# Shaping a helical minibinder against a cystatin-like protein

The starting design was a 79-residue minibinder that laid two helices against a cystatin-like protein from sharks (Selachii). All structures and effects on binding described here came from computation rather than experiment.

Target sequence: MCTCRVLAVVLAAVCAQTCESPKPSMMGGVERVSVDHPEVLKAAQFAVAEYNKASNDMFASKIVRIVSAQQQAVAGMKYIFEVELGRTQCKQSEVHDLETCDFAATPQKTFCNFVVLSVPWRGQMSLTKTTCRPSNN

Starting binder: SQEERDERELLEMERDFLKALRIWEKYRRRLRRTPPSSSDRRYLRNMVRAYRRIMAEMIEEYMRHAREMERRARRRRRQ

Co-folded model of the target and the binder:
């Protein structure tokens, strides 16, 4: 017996029609995406903010370039980034707007892979994977 | 209590579904207004598809939870 609760007219119709188990969903594919889309860029910037918070570096790093961006729908929107970060002149304790921070004269660069899970209907983002290695001096 | 937790979880699932539906509707409307030749159409189609999948998964979880609540209620009536 279907025991769907009805909160709204639209939801009631959907619940009644879905009392049977739906067919298995097609697995969400990994798609390349442009950072021109505000939602994608916001996720990349979130990852860098979290990287800086977890870093023992006195100075903040910011994006030199985004090498690739991919997304996948899995219990939210999963973003997979390859980015190059560069050390800035700003101390983390003093930075207010990372984008206004100039790169150091010879910035230490770091290549990072970030995975961000965004759950927009919950207003939540989390950095679920960080893998970084030095890229250049 | 367990009954209170169950009810709270159902209400949260319903709220989440309605929010996901609104997001799906926004992307669908954007897609309808986007010219066929625009570079944005592929992205918008993918977002519509993604939120349809998210909503389907939410419905499956809602139904699973509702069936568990019904089973517990039946057991209490038999005691």
């Amino acid at each position: 017996m279907c025991t769907c609760r009805v909160l709204a007219v639209v939801l009631a119709a959907v619940c009644a029609q879905t009392c049977e188990s739906p067919k298995p969903s097609m697995m969400g594919g990994v798609e390349r995406v442009s950072v021109d889309h505000p939602e994608v860029l916001k996720a990349a910037q979130f990852a860098v903010a979290e990287y800086n918070k977890a870093s023992n570096d006195m100075f903040a790093s910011k994006i030199v370039r985004i090498v690739s961006a991919q997304q996948q729908a899995v219990a939210g929107m999963k973003y997979i980034f390859e980015v190059e970060l560069g050390r800035t002149q700003c101390k983390q304790s003093e930075v207010h707007d990372l984008e206004t921070c100039d790169f150091a004269a010879t910035p230490q660069k770091t290549f990072c892979n970030f995975v961000v899970l965004s759950v927009p209907w919950r207003g939540q983002m989390s950095l679920t994977k960080t893998t970084c290695r030095p890229s250049n001096n | 209590s367990q009954e209170e937790r169950d009810e709270r979880e159902l209400l949260e699932m319903e709220r989440d579904f309605l929010k996901a539906l609104r997001i799906w509707e926004k992307y669908r409307r954007r897609l309808r207004r986007t010219p066929p030749s625009s570079s944005d159409r592929r992205y918008l189609r993918n977002m519509v598809r993604a939120y349809r999948r998210i909503m389907a998964e939410m419905i499956e979880e809602y139904m699973r939870h509702a069936r568990e609540m019904e089973r517990r209620a039946r057991r209490r009536r038999r005691q």

Binder residues D16, K19, I23, Y51, I54 and M58 gathered around target W121. Binder Y27 and R30 made polar contacts with target E39, while the second helix ran past the target loop residues S25 to E31.

Each mutant was built from the best design so far, the baseline, and compared with it. Swaps were carried forward only where stated.

## Beside target E31

The first mutant combined N46Q and E70R. N46 had rested against target E31 and hydrogen-bonded to it, whereas E70 had no steady partner. The modelled interface improved, and both swaps were kept. In a shifted pose, Q46 still touched E31 and bonded to the backbone of target R32. Since R70 made no lasting contact, glutamine's extra reach was the likelier cause, although it was not tested alone.

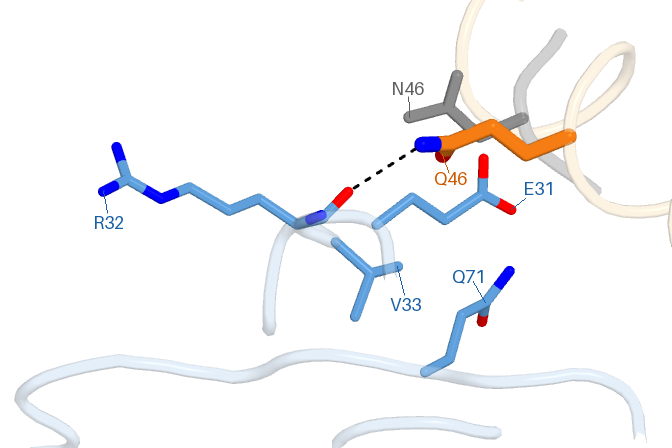
N46Q with target E31, R32, V33 and Q71, showing the old side chain in gray, the new in orange and the target in blue. These views use one predicted model apiece and draw its polar contacts as dashes; the text counts only contacts that most of the models share.

L21F, Q46K, R49Y and M63T came next. L21 had touched target V14, Q46 had held the R32 backbone, R49 had formed a salt bridge with target E31, and M63 had been free. This time the modelled interface deteriorated. F21 lost its contact, K46 lost the backbone bond, and Y49 lay against target K23 instead. Giving up the polar links plausibly contributed.

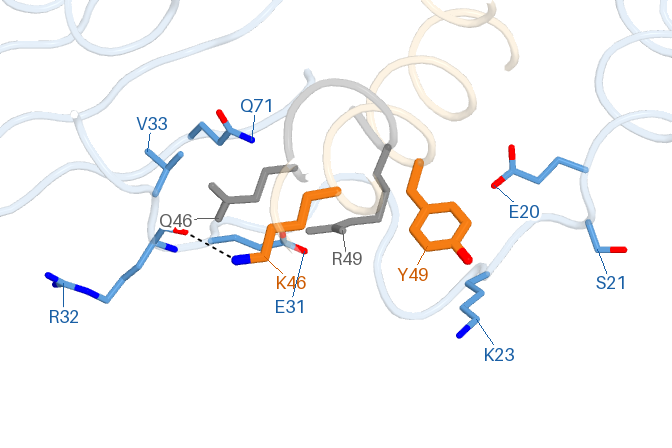
Q46K and R49Y near target K23, E31 and R32.

## Between target W121 and the loops

M58V shortened a side chain that had leaned on target W121. The modelled interface deteriorated. V58 had no steady partner, though the binder shifted and I54 met target G76. Valine probably reached too little, and its β-branched shape also suits helices less well.

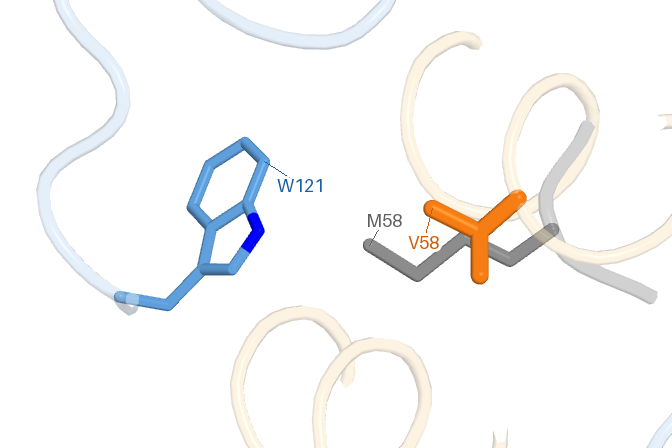
M58V beside target W121.

Another mutant carried W24N, I54V, M58A and I59T. I54 had touched target A73 and W121, and M58 had touched W121; the others had no regular contact. The modelled interface deteriorated sharply, and the binder could not be placed reliably. Removing so much hydrophobic bulk may have undermined the interface or the binder's own fold.

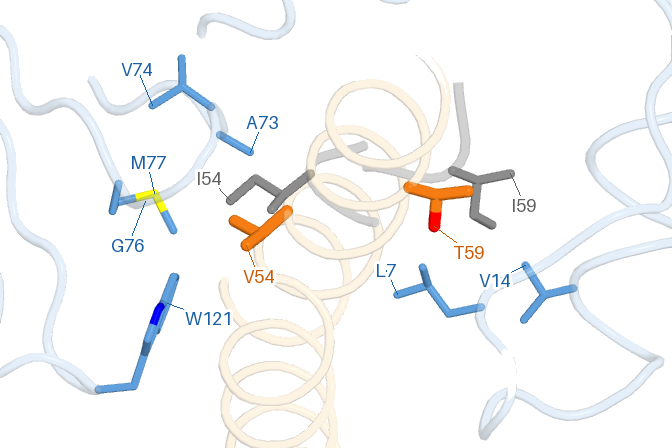
I54V and I59T with target residues including V14, A73 and W121.

E14L, D16I, R53V and E57W replaced charges with hydrophobic groups. On the target, D16 had engaged W121 and R122, R53 had covered M27, G28 and A73, and E57 had grazed V74; binder E14 had been free. The modelled interface was essentially unchanged. L14 gained target L7 and W57 gained target A75, but I16 lost the R122 salt bridge and V53 retained only A73. Gains and losses may have cancelled.

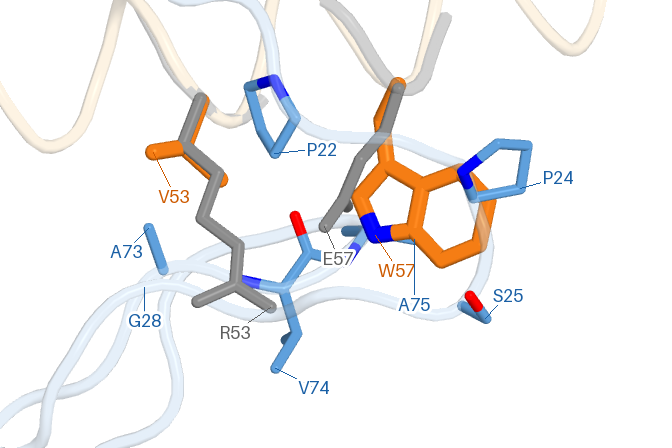
R53V and E57W near target G28, A73, V74 and A75.

E57R alone reversed the charge of the residue grazing target V74. The modelled interface improved, making this the baseline. R57 lay against target M27, suggesting that arginine's long stem reached a surface glutamate could not.

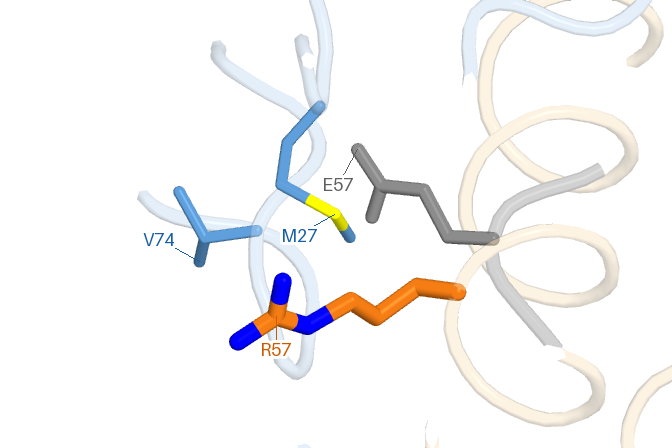
E57R with target M27 and V74.

R49N, A50F, R53I and Y62I were then combined. R49 had paired with target E31, A50 had touched target M77, R53 had covered target M27 and G28, and Y62 had engaged target T3, C4 and L7. Together they made the modelled interface deteriorate. F50 spread over target A73, G76, M77 and W121, but the other swapped positions lost nearly all contact, and Q46 lost its backbone bond. The bulky ring may have displaced the helix, though no swap was isolated.

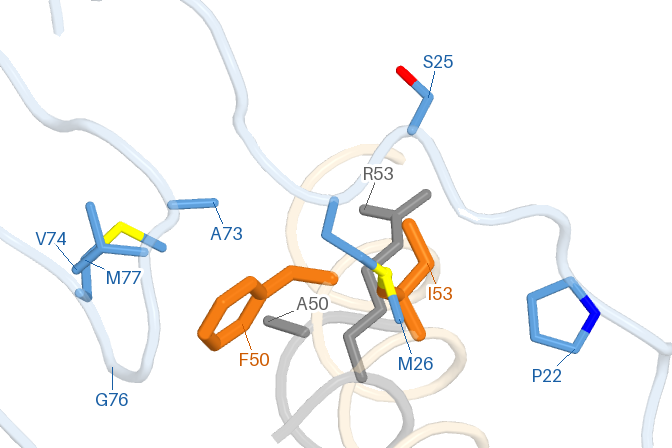
A50F and R53I near target S25, A73, G76 and M77.

## The first helix and the loop-facing surface

L11N altered a binder position with no steady target contact. The modelled interface held level. N11 found no partner either, which probably explains the indifference.

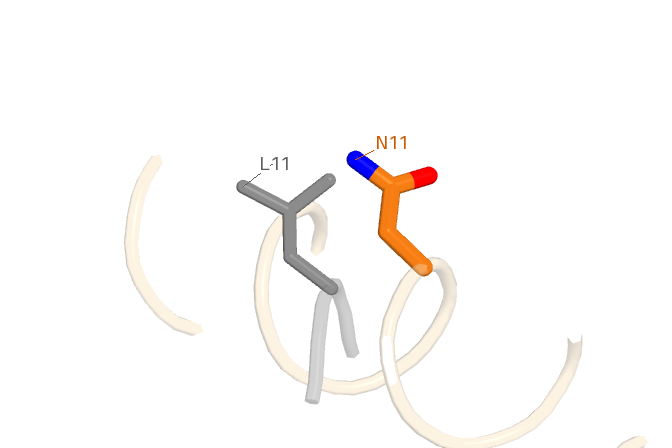
L11N, with no target residue close enough to draw.

In the mutant F17L, W24M, Y27H and R53W, every old residue had a target partner: L7 and V10 for F17, V14 for W24, E39 for Y27, and M27 and G28 for R53. Little changed in the quality of the modelled interface. H27 preserved the hydrogen bond to E39, and W53 added target A73 and V74, perhaps offsetting the contacts lost at 17 and 24.

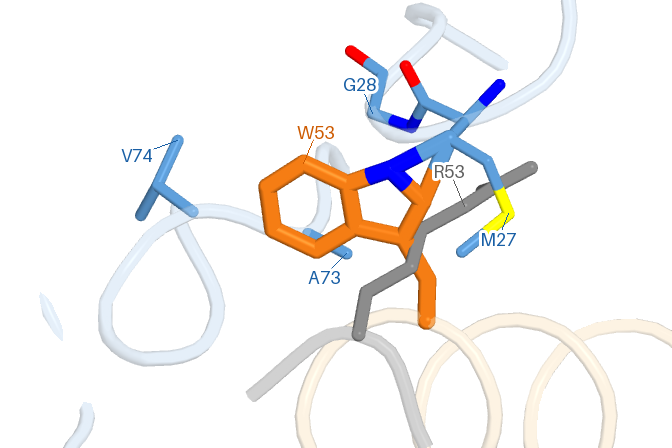
R53W with target M27, G28, A73 and V74.

Q46E put an acid in place of the amide that touched target E31 and bonded to the R32 backbone. The modelled interface deteriorated. E46 bonded to target H37 instead, and binder M47 and A50 left target M77. Glutamate cannot donate a hydrogen bond as glutamine does, and E31 probably repelled it.

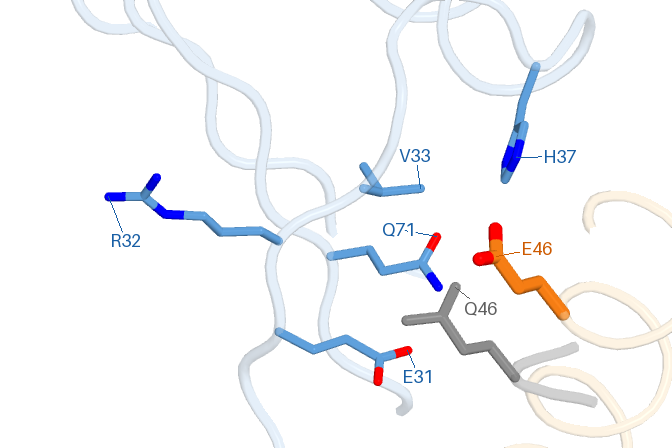
Q46E near target E31, R32 and H37.

R53F placed an aromatic ring where arginine had lain over target M27 and G28. The modelled interface improved, and F53 joined the baseline. As the pose adjusted, the ring kept those partners and added target M26 and A73. A flat, nonpolar face likely suited this patch, consistent with the broad coverage by tryptophan earlier.

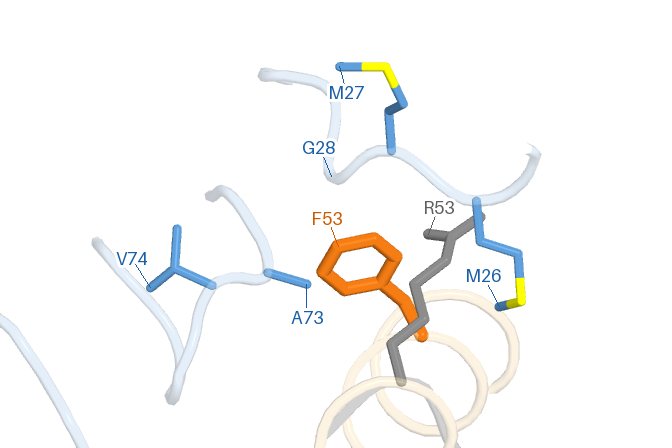
R53F with target M26, M27, G28, A73 and V74.

## Around target W121

D16E, L18R, Y43R and Q46E were made together. D16 had touched target W121 and paired with R122, Y43 had rested on target H37, Q46 had engaged target E31 and R32, and L18 had been free. The modelled interface deteriorated severely, leaving no trustworthy placement. Q46E had already been harmful alone, but the further damage could not be assigned.

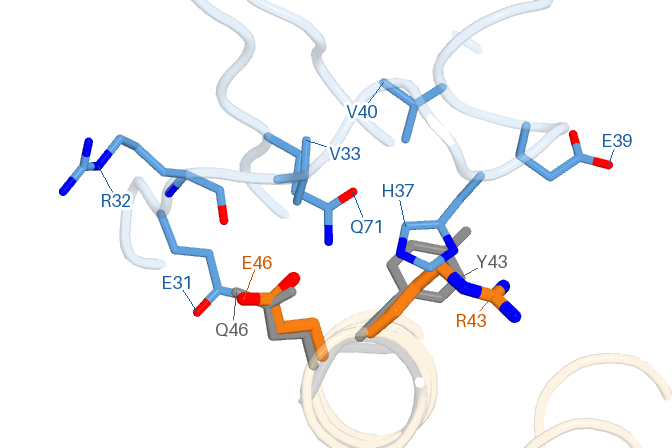
Q46E and Y43R laid onto the earlier design's pose, near target E31, R32, H37 and E39.

I23M changed a residue that only brushed target P120 and W121. The modelled interface deteriorated. M23 made no stable contact, although the shifted binder gained others, including a bond from K19 to the backbone of W121. The contacts did not clearly explain the loss.

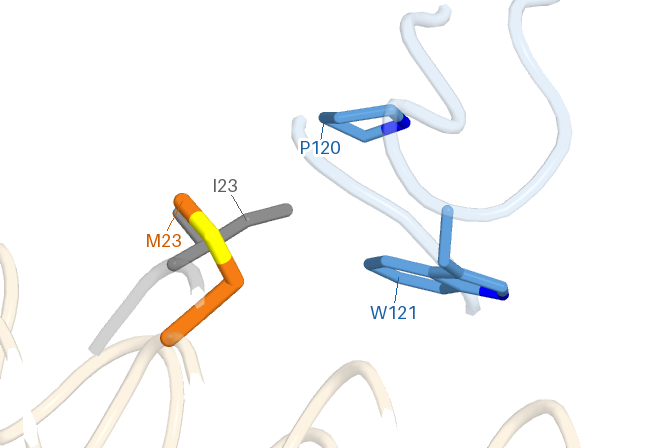
I23M beside target P120 and W121.

A20V enlarged a side chain just within reach of target W121. The modelled interface neither improved nor deteriorated appreciably. V20 settled against W121 and I54 met target G76, but M58 slipped off W121, apparently an even trade.

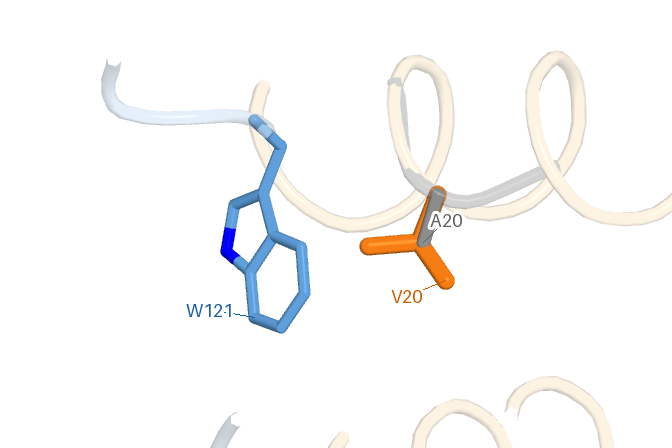
A20V beside target W121.

L18W, D40Q, Y51F and M58I followed. Y51 and M58 had both leaned on target W121, D40 had skimmed target H37, and L18 had lacked a partner. A large deterioration of the modelled interface resulted. F51 still touched W121, while I58 only grazed it. Such modest contact changes did not account for the size of the loss, though β-branching at 58 had been costly before.

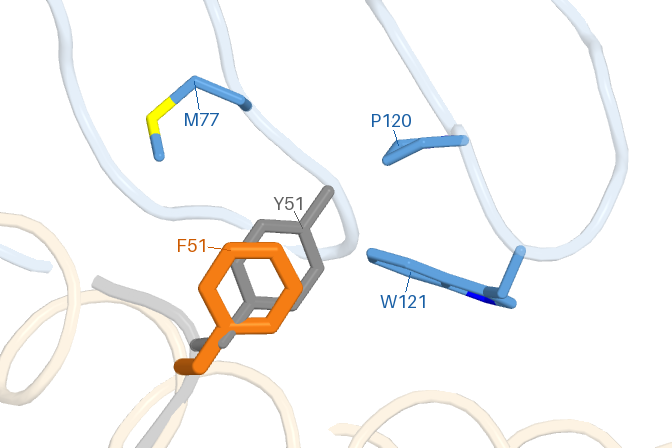
Y51F with target M77, P120 and W121.

L18F, on its own, enlarged a residue without a regular target contact. The modelled interface stayed about the same. Despite a shift in pose, F18 remained unengaged, so its ring presumably had little to offer.

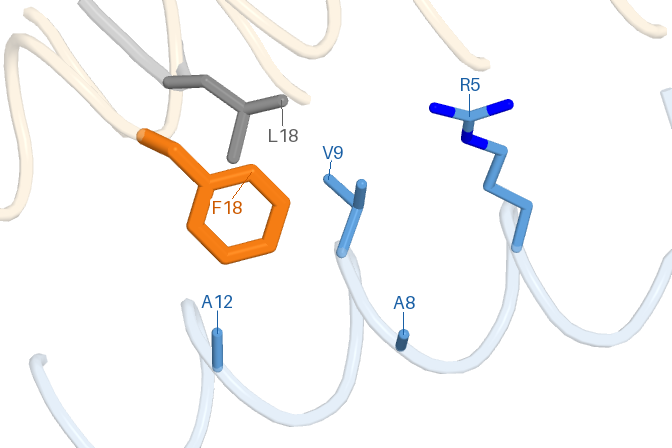
L18F near target R5, A8, V9 and A12.

## Along target H37 and E39

A20V returned alongside Y43F, E60R and R77A. A20 had brushed target W121, Y43 had touched target H37, E60 had touched target P22, and R77 had been free. The modelled interface improved, and all four swaps were retained. F43 contacted target H37, E39 and V40, and binder Y27 settled against E39. V20 again met W121 as M58 left it, R60 skimmed target S25, and A77 stayed free. Because A20V alone had been neutral, a closer fit without the tyrosine hydroxyl was a plausible but unproven explanation.

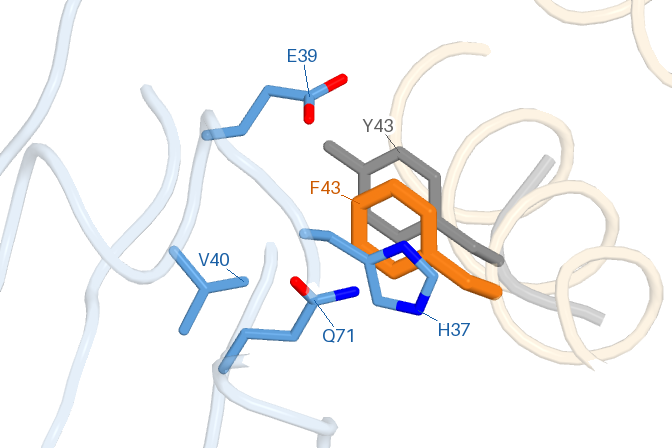
Y43F with target H37, E39, V40 and Q71.

E7L, F43R, Q46H and R72K formed another mutant. F43 had covered target H37, E39 and V40, and Q46 had engaged target E31 and R32; E7 and R72 had no steady partners. The modelled interface deteriorated greatly. R43 formed a salt bridge with E39 while binder R30 lost its own, and H46 lacked the backbone bond. The new arginine may simply have competed for an occupied partner, though the swaps were not separated.

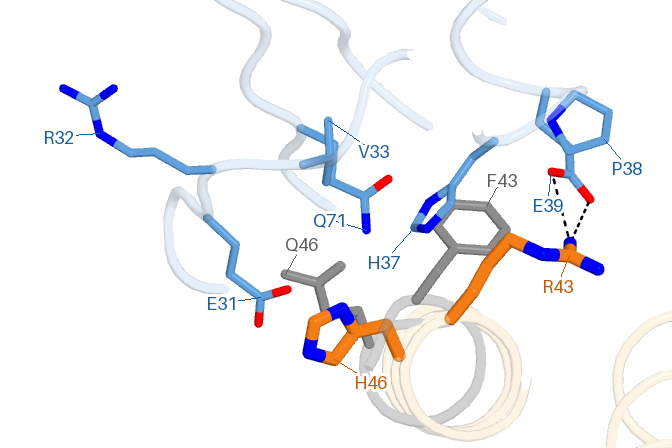
F43R and Q46H near target E31, R32, H37 and E39.

## The interface as a whole

The best design carried A20V, Y43F, N46Q, R53F, E57R, E60R, E70R and R77A. Its modelled interface was confidently predicted and had improved greatly over the start.

Final binder: SQEERDERELLEMERDFLKVLRIWEKYRRRLRRTPPSSSDRRFLRQMVRAYRFIMARMIREYMRHAREMRRRARRRARQ

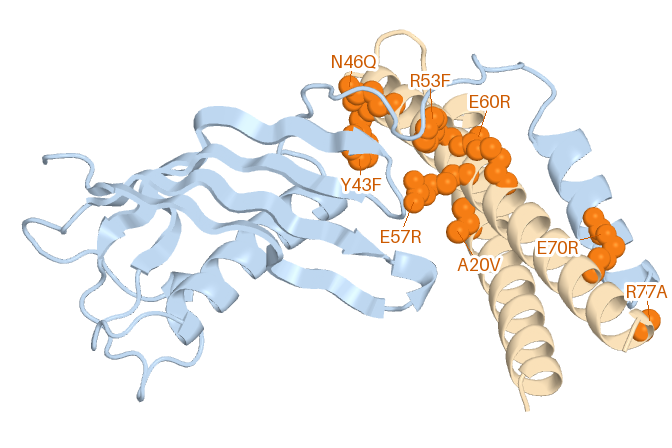
The final complex, with the target in pale blue, the binder in pale orange and the changed side chains as orange spheres.

The predictions favored surrounding target W121 with binder V20, I23, Y51 and I54, flanked by K19 and by D16, which also paired with target R122. Over the target loops containing M27 and A73, they favored phenylalanine at binder position 53 and arginine at 57. Near target E31, the preferred arrangement was glutamine at 46, reaching the R32 backbone, with binder R49 supplying a salt bridge. Around target E39, it was a nonpolar ring at 43, a hydrogen-bonding residue at 27 and a positive charge at 30.

The predictions disfavored an acid at binder position 46, methionine at 23 and valine at 58, each harmful alone. Arginine at 43 and wholesale trimming of hydrophobic side chains also fared badly, although only in combined mutants. New contacts often brought no predicted benefit when they displaced established ones.